Student: Here is the target, a DNA repair protein MmcB-related protein from Rhodospirillales: MTPVCRAAARLCLLHGWAPVAEAPLPDGRRADLWVLTPAGEFLVIESKSGLRDFQTDRKWPEYRAWCDRLYFAVDLDFPPEALPTDVGLIVADGPEAALVREAPHHPLAPARRKSLLARYALLAGRRLALAQDPEAALALMGALRVE

And the starting minibinder: MEFDEDEEEVRKNAKDFAENPEEFLKYIDDRADKFFADDKELQEAMKKQSRQIFERNKEEDKEEIARFLLRQFRIFDKYLKRRKKSRKKRRRRR

Where do they meet?

Tutor: The binder's third and fourth helices cover a nonpolar patch including target Leu14, Leu89, Val91, Ala98 and Val100, bordered by the acidic Asp77, Glu81, Asp93, Glu96 and Glu102. Every structure and outcome here is computed rather than measured.

Student: Does a candidate with the binder mutations p.Gln49Arg, p.Arg56Lys, p.Ile75Glu and p.Tyr79Leu improve binding?

Tutor: No, a large regression is predicted. Originally, Gln49 hydrogen-bonds to the target's Leu99 backbone, Arg56 touches target Gly16, and Ile75 and Tyr79 cover the patch. The variant has no reliable pose. Burying glutamate near target Asp93 and Glu96 could be costly, but that is inference.

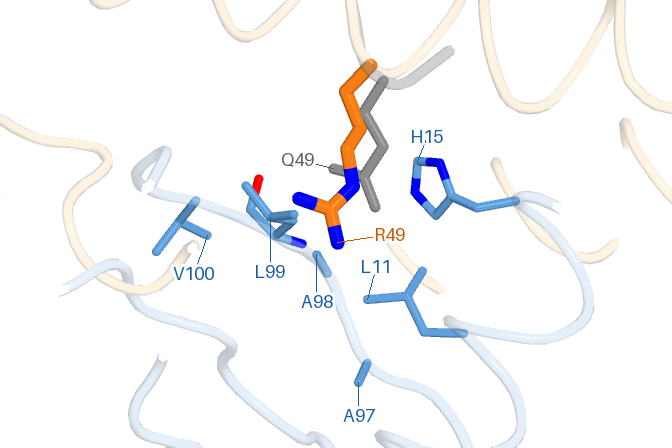
p.Gln49Arg overlaid on the earlier pose near target His15 and Leu99, with the old side chain gray, the new orange and target residues blue. Only one of the repeated predictions is pictured each time, with dashes for its possible hydrogen bonds; the description keeps to bonds found in a majority of the models.

Student: Are p.Leu42His, p.Gln52Leu, p.Arg56His and p.Tyr79Ile tolerated?

Tutor: No, predicted affinity is lost. Tyr79 spans target Pro80, Leu89, Val91 and Val100, whereas isoleucine reaches only Val91. His42 trades target Val100 for Glu102, positions 52 and 56 make no lasting contact, and the binder shifts.

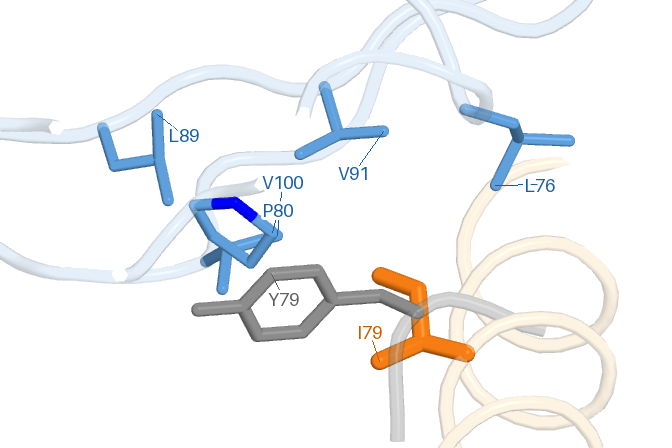
p.Tyr79Ile beside target Pro80, Leu89, Val91 and Val100.

Student: What happens to affinity with p.Asp77Ser, p.Tyr79Leu, p.Leu80His and p.Ser86Arg?

Tutor: It holds steady in the prediction. Leu79 keeps only target Val100, while Arg86 turns serine's hydrogen bond with target Glu81 into a salt bridge and touches target Pro79. Gain and loss may cancel. Binder positions 77 and 80 stay off the interface.

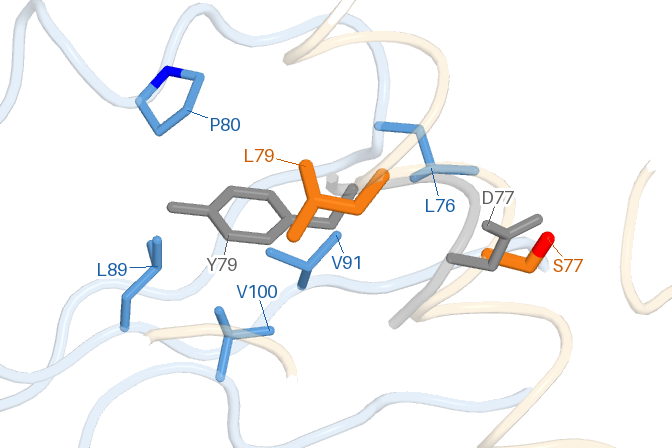
p.Tyr79Leu and p.Asp77Ser, with target Leu89, Val91 and Val100.

Student: Up, down or flat after p.Ile53Lys and p.Tyr79Glu?

Tutor: Predicted binding is far down. Lys53 replaces packing against target Leu14 and His15 with a hydrogen bond to the Leu14 backbone, and Glu79 retains only target Val100. Both put charge where nonpolar surfaces met, a likely penalty.

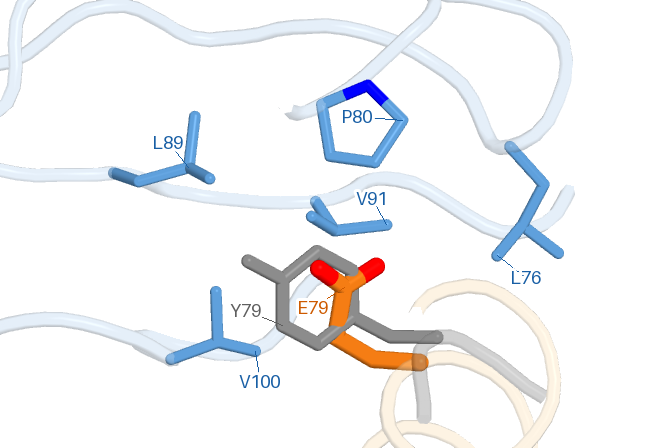
p.Tyr79Glu near target Pro80, Leu89, Val91 and Val100.

Student: Are p.Gln49Val and p.Asn57His an improvement?

Tutor: No, they bring a large computed regression. The binder's amides at 49 and 57 hydrogen-bond to the backbone of target Leu99 and Leu14, respectively, and neither replacement holds a contact. Valine's side chain cannot form such a bond, and histidine may have the wrong geometry.

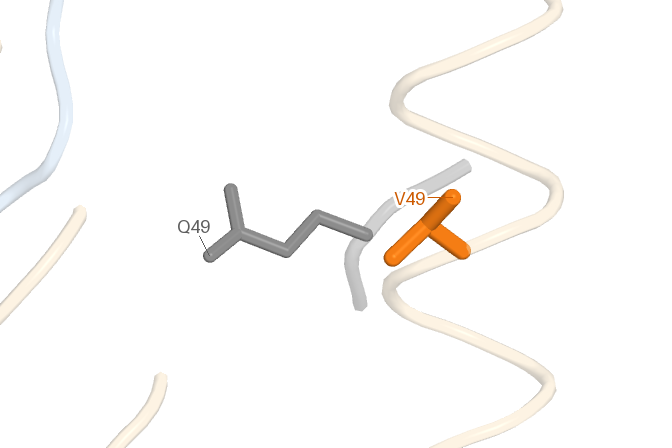
p.Gln49Val, with the old binder overlaid on the new pose.

Student: Are p.Gln49Asn and p.Ser86Arg tolerated?

Tutor: Yes, and predicted affinity even improves. The shorter Asn49 still touches target His15 and bonds to the Leu99 backbone. Arg86 leaves target Glu81 to hydrogen-bond with the backbone of target Leu76, Asp77 and Phe78, resting against Pro79. Arginine's long reach and several donors suit such a loop, though credit can't be divided. Both mutations carry forward into the best design so far.

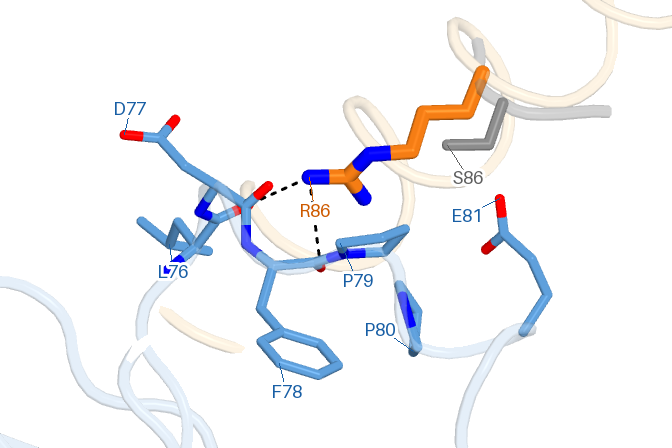
p.Ser86Arg beside target Leu76, Asp77, Phe78 and Pro79.

Student: What do p.Ala32Val and p.Gln43Ala do to affinity?

Tutor: Modelled affinity falls steeply. Neither position contacts the target steadily before or after, so direct contacts don't explain it. Binder Asn49 loses its backbone bond and Gln52 loses target His15, perhaps because the helices settle differently.

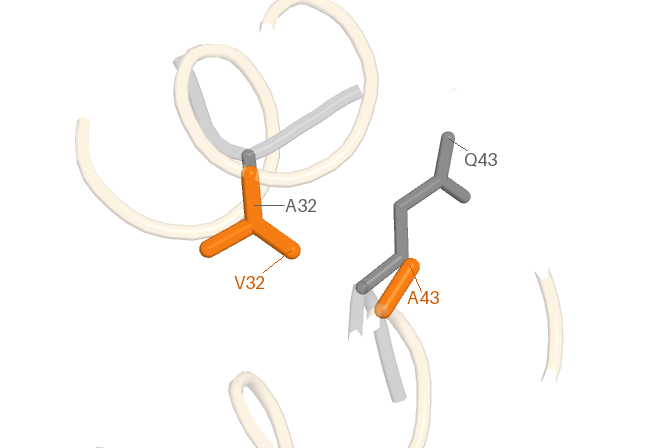
p.Ala32Val and p.Gln43Ala, with no target residue close enough to draw.

Student: Up, down or flat with p.Phe68Asp, p.Phe76Tyr, p.Lys78Arg and p.Arg86Lys?

Tutor: Down, as predicted. Lys86 merely grazes the loop arginine held, and Asp68 sets a charge against target Leu14 in place of a ring. Either could outweigh Tyr76's added bond to the target's Leu99 backbone. Arg78 preserves the salt bridge with target Asp93.

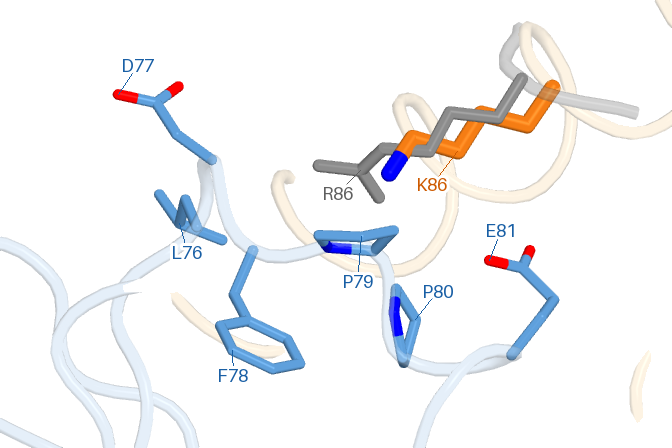
p.Arg86Lys near target Leu76, Asp77, Phe78 and Pro79.

Student: Do p.Gln52Glu, p.Glu55Lys, p.Phe68Thr and p.Phe76Tyr improve binding?

Tutor: No, the predicted regression is large. Glu52 loses glutamine's hydrogen bond to target His15, and Thr68 offers target Leu14 less nonpolar surface. Tyr76 again bonds to the target's Leu99 backbone but stops packing against that residue. Position 55 stays clear, and no single cause stands out.

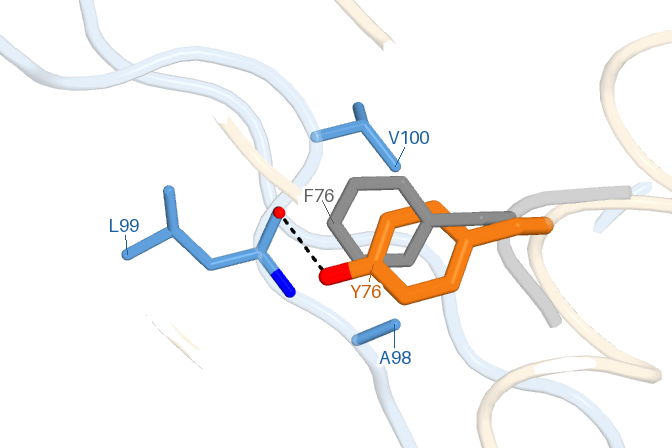
p.Phe76Tyr beside target Ala98, Leu99 and Val100.

Student: Are p.Arg56Ala and p.Ile75Val tolerated?

Tutor: Yes, with computed affinity essentially unchanged. Val75 keeps isoleucine's contacts with target Asp93, Glu96, Ala97 and Ala98. Ala56 retains target His15 but gives up Gly16 and Pro38, suggesting those contribute little.

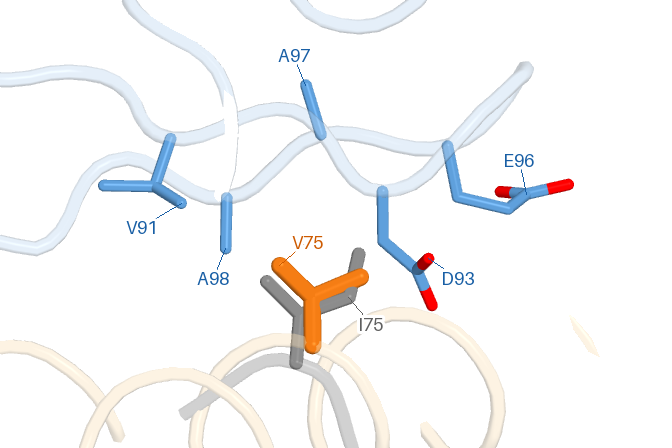
p.Ile75Val against target Asp93, Glu96, Ala97 and Ala98.

Student: What happens with p.Ala45Val, p.Tyr79Gln, p.Arg82Ala and p.Arg86Ile?

Tutor: Predicted affinity falls. Val45 gains packing against target Leu99 and Val100, but Gln79 keeps only Val100. Ala82 drops the salt bridge to target Asp77, and Ile86 touches target Glu81 in place of bonding to the loop. The losses presumably dominate.

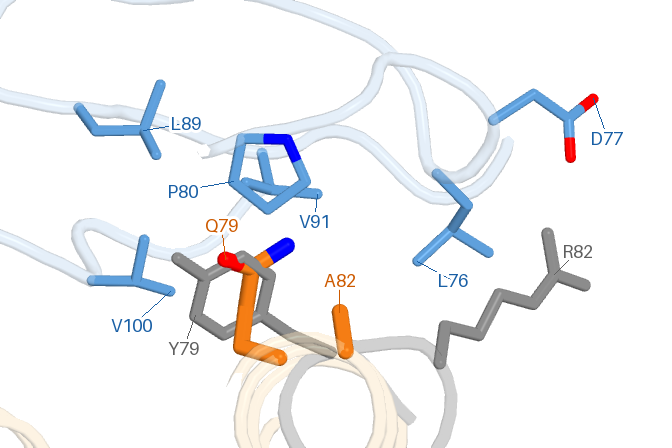
p.Tyr79Gln and p.Arg82Ala, with target Asp77, Pro80 and Val100.

Student: Up, down or flat after p.Gln72His, p.Arg82Ile, p.Arg86His and p.Arg90Asn?

Tutor: Down in the model. His72 loses the bond to the target's Ala97 backbone, Ile82 the bridge to target Asp77, and His86 the loop hydrogen bonds. All still pack, which suggests touching cannot replace those polar links. Position 90 only brushes target Glu81 either way.

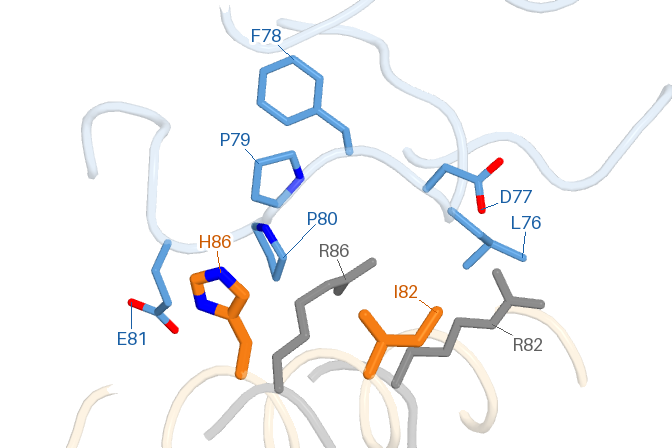
p.Arg86His and p.Arg82Ile near target Leu76, Asp77 and Pro79.

Student: Are p.Lys48His and p.Ile53Met an improvement?

Tutor: No, a predicted regression. Shorter and mostly uncharged, His48 loses the salt bridge to target Glu102. Met53 still covers target Leu14 and His15, but binder Asn49 and Gln52 slip off His15, so either mutation could be responsible.

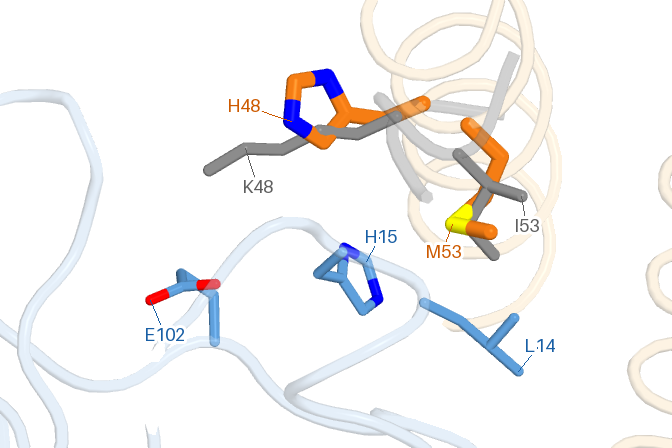
p.Ile53Met and p.Lys48His, with target Leu14, His15 and Glu102.

Student: Are p.Arg71Tyr and p.Arg86Lys tolerated?

Tutor: No, much of the predicted affinity is lost. Tyr71 gives up the salt bridge to target Glu96 and hardly reaches it. Lys86 bonds only to the target's Asp77 backbone, so its lone amino group again seems a poor substitute for arginine's broad head.

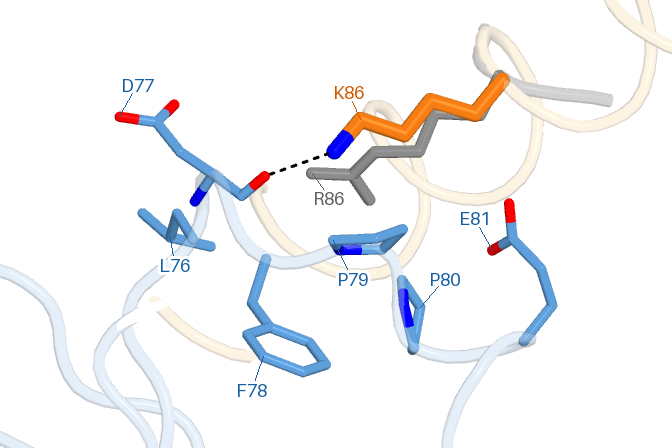
p.Arg86Lys beside target Asp77, Phe78 and Pro79.

Student: What happens to affinity with p.Ala45Leu and p.Arg71Trp?

Tutor: It is predicted to hold steady. Leu45 reaches target Leu99, Val100 and Arg101, where alanine made only glancing contact. Trp71 rests on target Glu96 without a salt bridge. Either that bridge is dispensable or the added packing compensates.

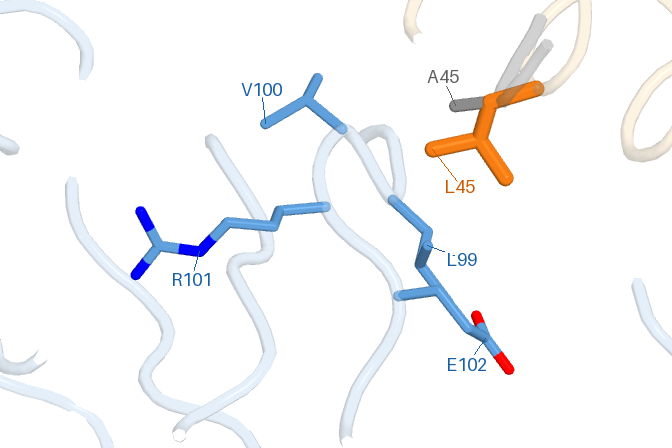
p.Ala45Leu beside target Leu99, Val100 and Arg101.

Student: Up, down or flat with p.Arg56Met, p.Phe68Met, p.Tyr79Phe and p.Arg83Val?

Tutor: Predicted binding is up, and these mutations are kept. Phe79 retains tyrosine's contacts with target Pro80, Leu89, Val91 and Val100, perhaps sparing the cost of burying a hydroxyl. Met56 stays on target His15 and Gly16, Met68 stays on Leu14, and Val83 skims target Pro80. Binder Arg90 gains a salt bridge to target Glu81. No mutation can be credited alone.

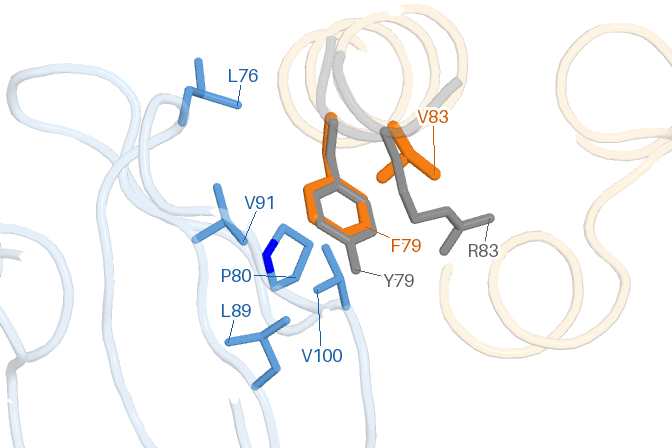
p.Tyr79Phe and p.Arg83Val near target Pro80, Leu89, Val91 and Val100.

Student: Which design is best overall?

Tutor: That one, with a confidently modelled interface and far better predicted binding than the start. It carries p.Gln49Asn, p.Arg56Met, p.Phe68Met, p.Tyr79Phe, p.Arg83Val and p.Ser86Arg.

Its sequence is: MEFDEDEEEVRKNAKDFAENPEEFLKYIDDRADKFFADDKELQEAMKKNSRQIFEMNKEEDKEEIARMLLRQFRIFDKFLKRVKKRRKKRRRRR

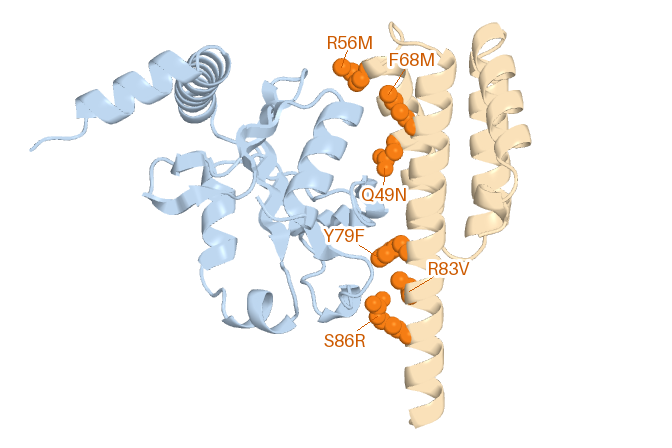
The final complex, with the target pale blue, the binder pale orange and side chains that differ from the start as orange spheres.

Student: So what does this target want from a binder?

Tutor: The predictions favor a nonpolar center: an aromatic ring at binder position 79 spanning target Pro80, Leu89, Val91 and Val100, phenylalanine at 76, isoleucine or valine at 75, and hydrophobic side chains at 53 and 68 against target Leu14.

Around it, they favor binder amides at 49, 57 and 72 bonding to target backbone, and Gln52 on target His15. Arginine at 86 suits the target's Leu76 to Phe78 loop, while binder Lys48, Lys78 and Arg82 pair with target Glu102, Asp93 and Asp77, respectively. Binder positions 45 and 56 look more permissive.

Because mutations came in groups, the cautions are inferences: avoid charge at 53, 68, 75 and 79, lysine in place of Arg86, and removing the amides. Even positions away from the interface may not be free to change.